Target, a GCN5 family acetyltransferase from the Burkholderia cepacia complex: MHFRSAVVSDLASIEELLRINGLPTEGVAEHMTNFVVAEELSAVVGCGGIEYYDNFALIRSVAVAEHARGSGLGKSIVSHLLTACRAHAVQSVCLLTTTAEEYFAGLGFVRVARHEVPPSLLASSQFQGVCPGSATAMLMAL

Starting nanobody: DVQLQESGGGLVQAGGSLRLSCAASGSLSSNAMRGWWRQAPGKEREFVARILGRRFIDLADSVKGRFTISIDSAENTLALQMNRLKPEDTAVYYCFARDRDDYWGQGTQVTVSS

The target site spans helical residues (Glu102, Ala105, Glu116), strand residues (Phe56, Leu139 to Ala141) and loops (Gln91, Gly108 to Val112, Pro118, Leu142). Numbering is sequential along each chain, not by an antibody scheme. Nothing here is measured: all structures and effects on binding are computed. Each trial alters the running best, initially the starting nanobody.

Problem 1. What does p.Asp99His do in CDR3?

Solution. Predicted affinity is about the same, so the running best stays. Asp99 only grazes target Val110, whereas histidine hydrogen-bonds to the backbone of target Ala105. The new bond brings no evident benefit.

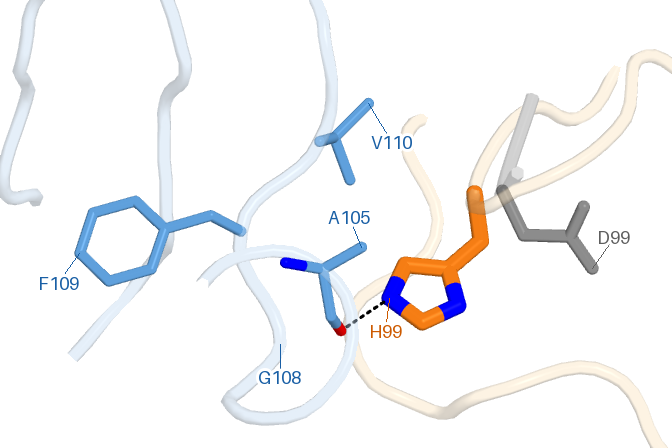
p.Asp99His near target Ala105 and Val110, with the old side chain gray, the new one orange and target residues blue. These views use one predicted model apiece and draw its polar contacts as dashes; a bond that most other predictions lack is treated as absent in the text.

Problem 2. How does p.Arg100Phe fare in CDR3?

Solution. It is a large predicted loss and is dropped. Arg100 forms a salt bridge with target Glu102 and rests against target Ala105; the variant has no reliable pose. A rigid, uncharged ring probably suits this acidic spot poorly.

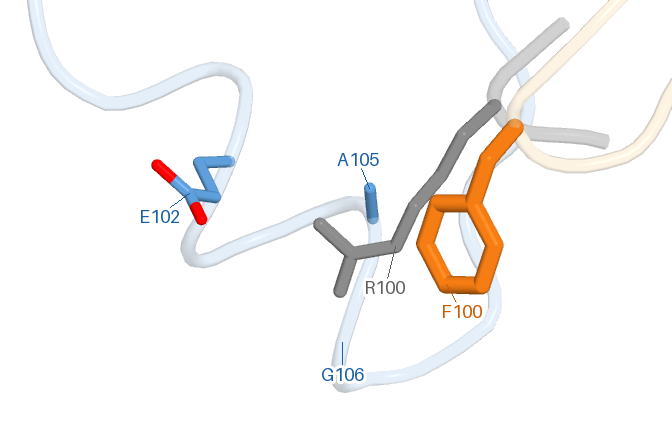
p.Arg100Phe near target Glu102 and Ala105.

Problem 3. What follows from p.Asn31Ser + p.Arg55Leu + p.Arg98Tyr + p.Arg100Met, across all three CDRs?

Solution. The set is computed to be highly unfavorable and is discarded. Originally, Asn31 touches target Gly108, Arg55 skims target Gln91, and Arg98 and Arg100 pair with target Glu116 and Glu102, respectively. The variant cannot be placed confidently. Removing both salt bridges is a plausible cause, but no substitution is isolated.

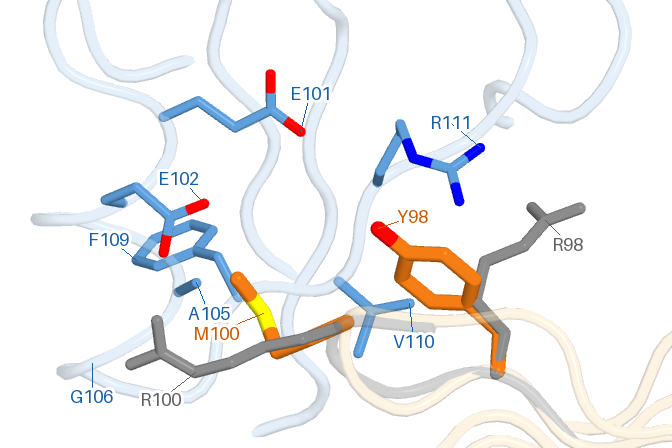
p.Arg98Tyr + p.Arg100Met, overlaid on the earlier pose, near target Glu102, Val110 and Arg111.

Problem 4. What about p.Met33Gln + p.Arg54Trp + p.Phe56Gly + p.Arg100Gly?

Solution. Predicted affinity is far lower, and the pose is uncertain, so none is kept. Arg54 has no steady contact to lose, but CDR1's Met33 lies against target Val112, and the binder's Phe56 against target Phe56, Pro118 and Leu139. The glycines remove that ring and the Arg100 charge, and either loss could matter.

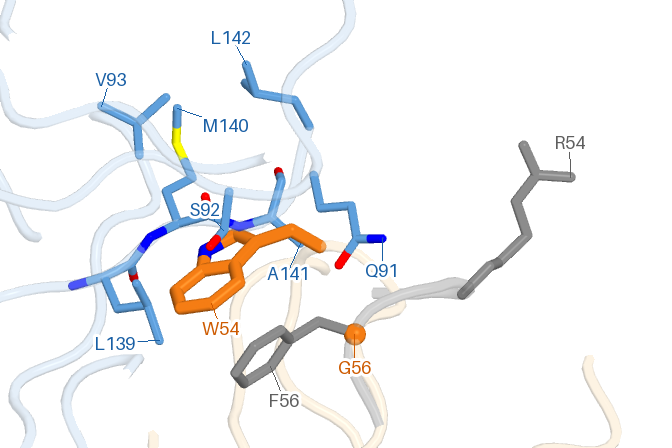
p.Arg54Trp + p.Phe56Gly, overlaid on the earlier pose, near target Gln91, Leu139 and Ala141.

Problem 5. What is the effect of p.Leu52Pro in CDR2?

Solution. It is predicted to destabilize the complex severely and is set aside. Leu52 nestles against target Leu139, Met140 and Ala141, while the variant has no dependable pose. Proline restricts the backbone and may distort CDR2.

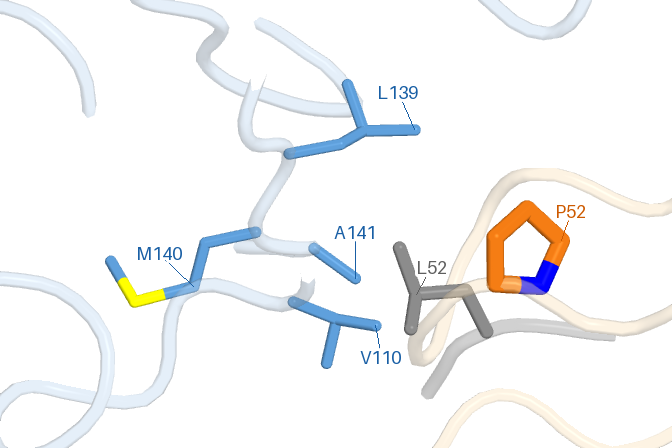
p.Leu52Pro, overlaid on the earlier pose, near target Leu139 to Ala141.

Problem 6. How does p.Phe56Tyr + p.Asp99His compare?

Solution. The modelled interface is about as good, and the running best stays. Tyr56 keeps the ring's packing and adds a hydrogen bond to the target Glu116 backbone, while His99 again bonds to target Ala105. Binder Arg50 trades its backbone bond with Glu116 for a salt bridge.

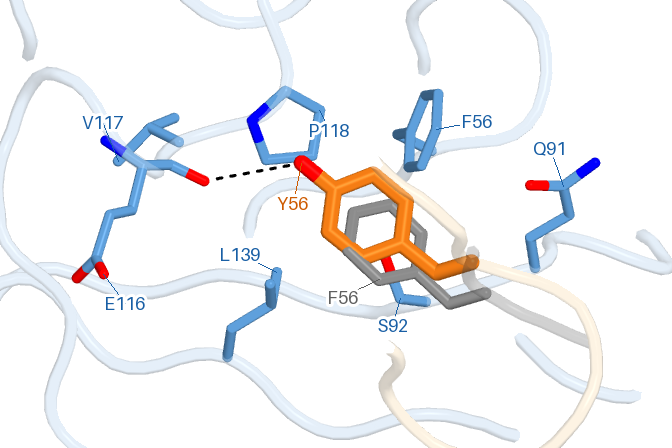
p.Phe56Tyr near target Phe56, Glu116, Pro118 and Leu139.

Problem 7. What happens with p.Arg54Gly + p.Phe56Tyr + p.Asp99His + p.Asp102Glu?

Solution. The set is computed to be favorable and becomes the running best. Tyr56 retains the ring's packing and His99 bonds to target Ala105. Gly54 makes no steady contact, and CDR3's Glu102 gives up the salt bridge from Asp102 to target Arg111. Elsewhere, Leu52 reaches target Val110 and Arg55 reaches target Leu142, while Met33 leaves target Val112. Trial 6 suggests that the gain needs Gly54, the binder's Glu102 or both, perhaps through loop shape.

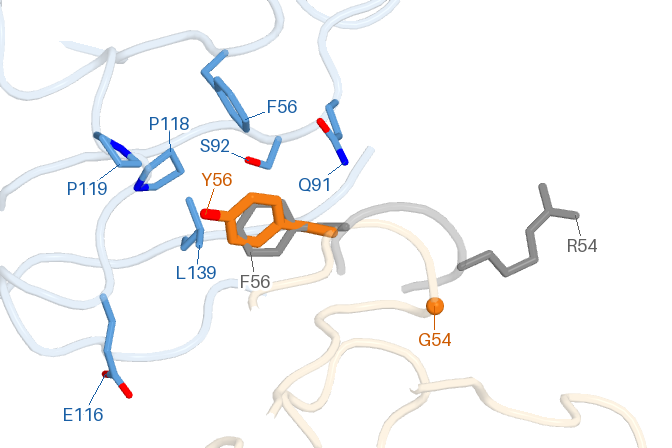
p.Arg54Gly + p.Phe56Tyr near target Phe56, Gln91, Pro118 and Leu139.

Problem 8. What does p.Leu52Val do?

Solution. Predicted affinity is higher, giving a new running best. Leucine touches target Val110 and Leu139 to Ala141, but valine touches only Ala141. Met33 regains target Val112, and Arg50 returns from its salt bridge to a backbone bond with target Glu116. The smaller hydrophobic side chain may let its neighbors settle better.

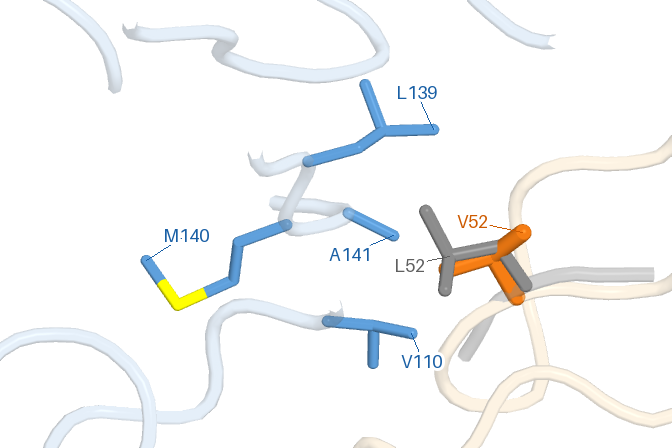
p.Leu52Val near target Val110 and Leu139 to Ala141.

Problem 9. How does p.Arg50Tyr fare at the base of CDR2?

Solution. The modelled interface deteriorates, so Arg50 stays. Tyrosine keeps the hydrogen bond to the target Glu116 backbone and adds packing there. These contacts do not explain the loss, though a positive charge near that glutamate may help.

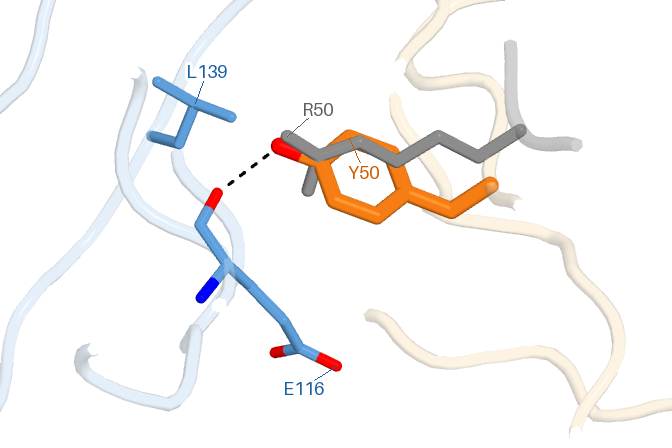
p.Arg50Tyr near target Glu116 and Leu139.

Problem 10. What comes of p.Leu28Ile + p.Asp58Thr, in CDR1 and CDR2?

Solution. The pair is a predicted gain and joins the running best. Neither position steadily touches the target before or after, so the effect is presumably indirect. Met33 gains contact with target Glu116, Val52 shifts from target Ala141 to Leu139, and Arg50 loses its backbone bond.

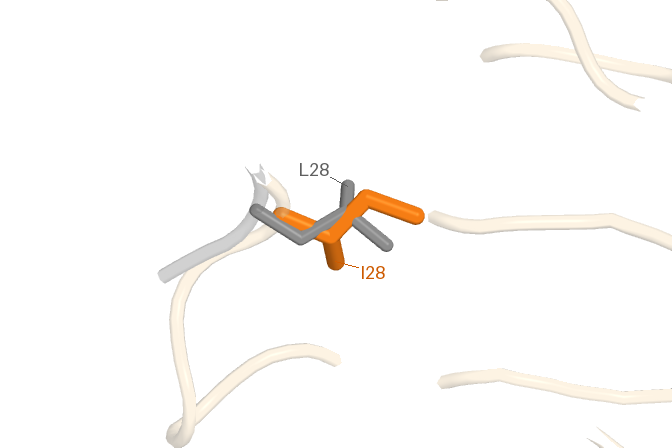
p.Leu28Ile, with no target residue close enough to draw.

Problem 11. What about p.Asn31Thr + p.Arg55Tyr + p.Arg98Tyr + p.Arg100Ile?

Solution. Predicted affinity falls steeply, and the set is dropped. In the running best, Asn31 touches target Gly108, and Arg55 packs against target Ala141 and Leu142 and bonds to their backbones. No credible pose emerges for the variant, which, as in trial 3, lacks both CDR3 arginines that pair with target glutamates.

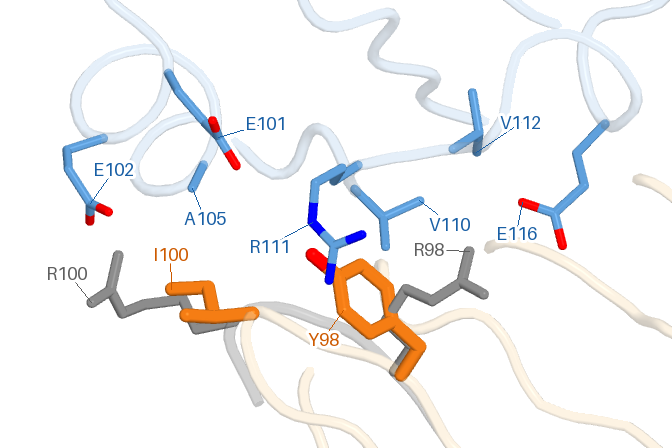
p.Arg98Tyr + p.Arg100Ile, overlaid on the earlier pose, near target Glu102, Arg111 and Glu116.

Problem 12. What is the effect of p.Arg55Glu in CDR2?

Solution. It is predicted to destabilize the complex, so Arg55 remains. The bonds to target Ala141 and Leu142 disappear, and glutamate merely brushes target Gln91 and Ala141. A likely reason is that a carboxylate cannot donate hydrogen bonds to backbone carbonyls.

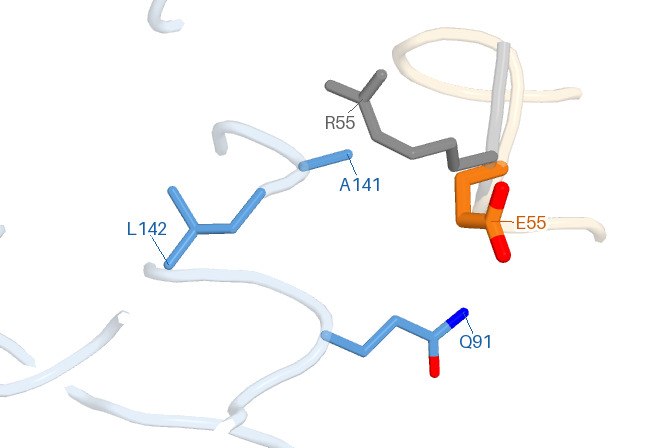
p.Arg55Glu near target Gln91, Ala141 and Leu142.

Problem 13. How does p.Arg50Pro compare?

Solution. The modelled interface deteriorates sharply, and the running best stands. Arg50 leans on target Glu116, but proline has no steady contact. His99 also loses its bonds to the target Ala105 and Phe109 backbones and its contact with target Val110, suggesting a disturbance that extends to CDR3.

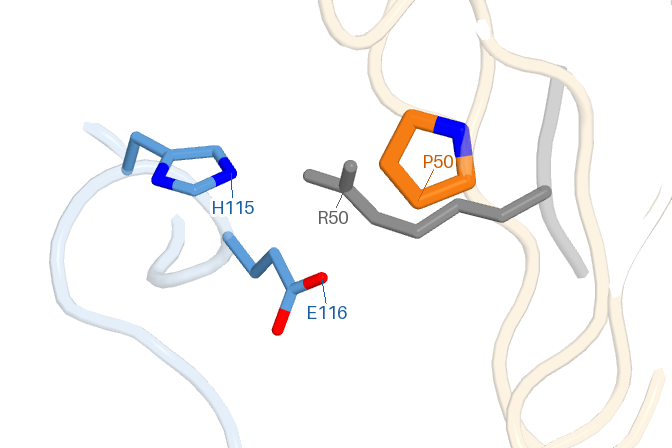
p.Arg50Pro near target His115 and Glu116.

Problem 14. What follows from p.Asn31Pro + p.Val52Ile + p.Arg55His + p.Tyr56His?

Solution. This is a large predicted loss and is not kept. Ile52 adds target Ala141 to its packing, but Pro31 loses target Gly108 and His55 holds nothing steadily. His56 only skims target Phe56, Gln91, Pro118 and Leu139, where tyrosine packs. A smaller, more polar ring may cover this patch poorly, though the causes cannot be separated.

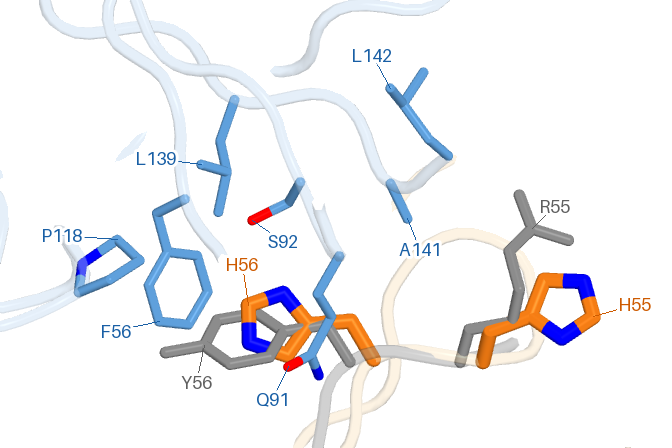
p.Arg55His + p.Tyr56His near target Phe56, Pro118, Leu139 and Leu142.

Problem 15. What happens with p.Arg55His + p.Arg100Glu?

Solution. The pair is computed to be unfavorable and is left out. His55 keeps the packing on target Ala141 and Leu142 but bonds only to Leu142. Glu100 still touches target Ala105 but loses the salt bridge to target Glu102. Either could contribute. The pose survives, so that bridge does not seem indispensable for docking.

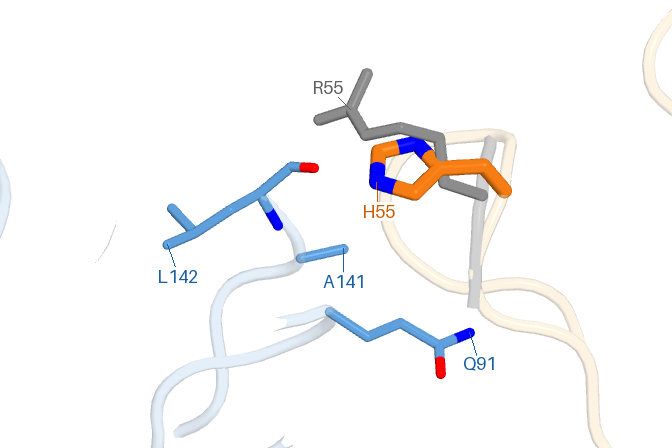
p.Arg55His near target Gln91, Ala141 and Leu142.

Problem 16. What does p.Arg98Tyr do alone?

Solution. Predicted affinity is much lower, so Arg98 stays. It lies against target Val110, bonds to the target Arg111 backbone despite their like charges, and pairs with target Glu116. With tyrosine the pose becomes unreliable, probably because a neutral ring cannot combine these roles.

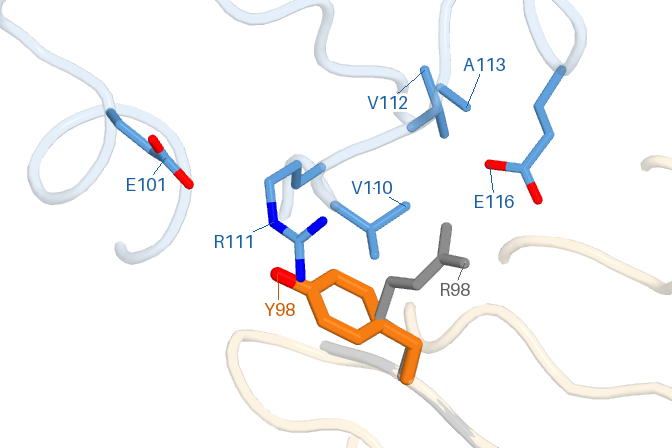
p.Arg98Tyr, overlaid on the earlier pose, near target Val110, Arg111 and Glu116.

Problem 17. How does p.Arg50Tyr + p.Val52Ile + p.Tyr56Phe + p.Arg98Tyr fare?

Solution. The set is predicted to destabilize the complex greatly and is discarded. Without a trustworthy pose, the fate of the CDR2 contacts with target Glu116, Leu139 and Pro118 is unknown. Tyr50 and Tyr98 are each a predicted loss alone, so little can be learned about Ile52 or Phe56.

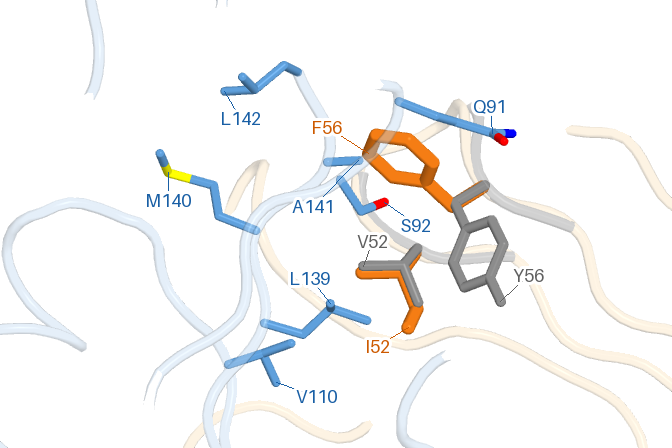
p.Val52Ile + p.Tyr56Phe, overlaid on the earlier pose, near target Gln91, Leu139 and Ala141.

The overall best comes from trial 10 and carries p.Leu28Ile + p.Leu52Val + p.Arg54Gly + p.Phe56Tyr + p.Asp58Thr + p.Asp99His + p.Asp102Glu. It is a large predicted gain over the start, with a confidently modelled interface.

Final nanobody: DVQLQESGGGLVQAGGSLRLSCAASGSISSNAMRGWWRQAPGKEREFVARIVGGRYITLADSVKGRFTISIDSAENTLALQMNRLKPEDTAVYYCFARHRDEYWGQGTQVTVSS

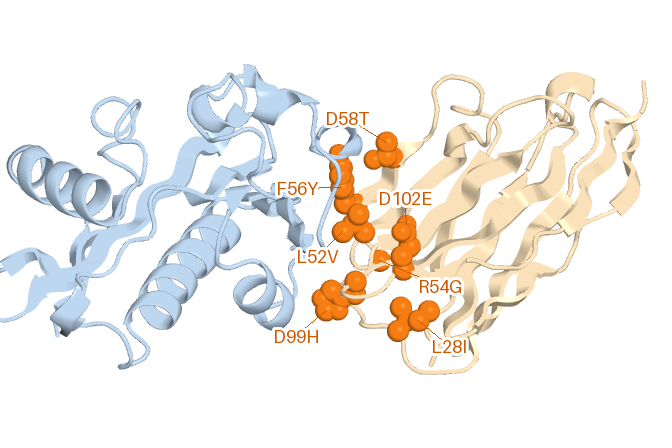
The final complex, with the target pale blue, the binder pale orange and side chains that differ from the start as orange spheres.

The predictions favor a binder that meets this target's glutamates and exposed backbone with arginines: Arg98 at target Glu116 and Arg111, Arg100 at target Glu102, Arg50 beside target Glu116, and Arg55 at target Ala141 and Leu142. On the hydrophobic patch around target Leu139, they favor a compact valine at binder position 52 and appear to suit tyrosine or phenylalanine at 56. His99 bonds to the target Ala105 and Phe109 backbones, although it brings no predicted gain alone. Positions outside the interface also deserve testing. The predictions argue against proline at binder positions 50 and 52, glutamate at 55, and aromatic replacements for the arginines at 50, 98 and 100.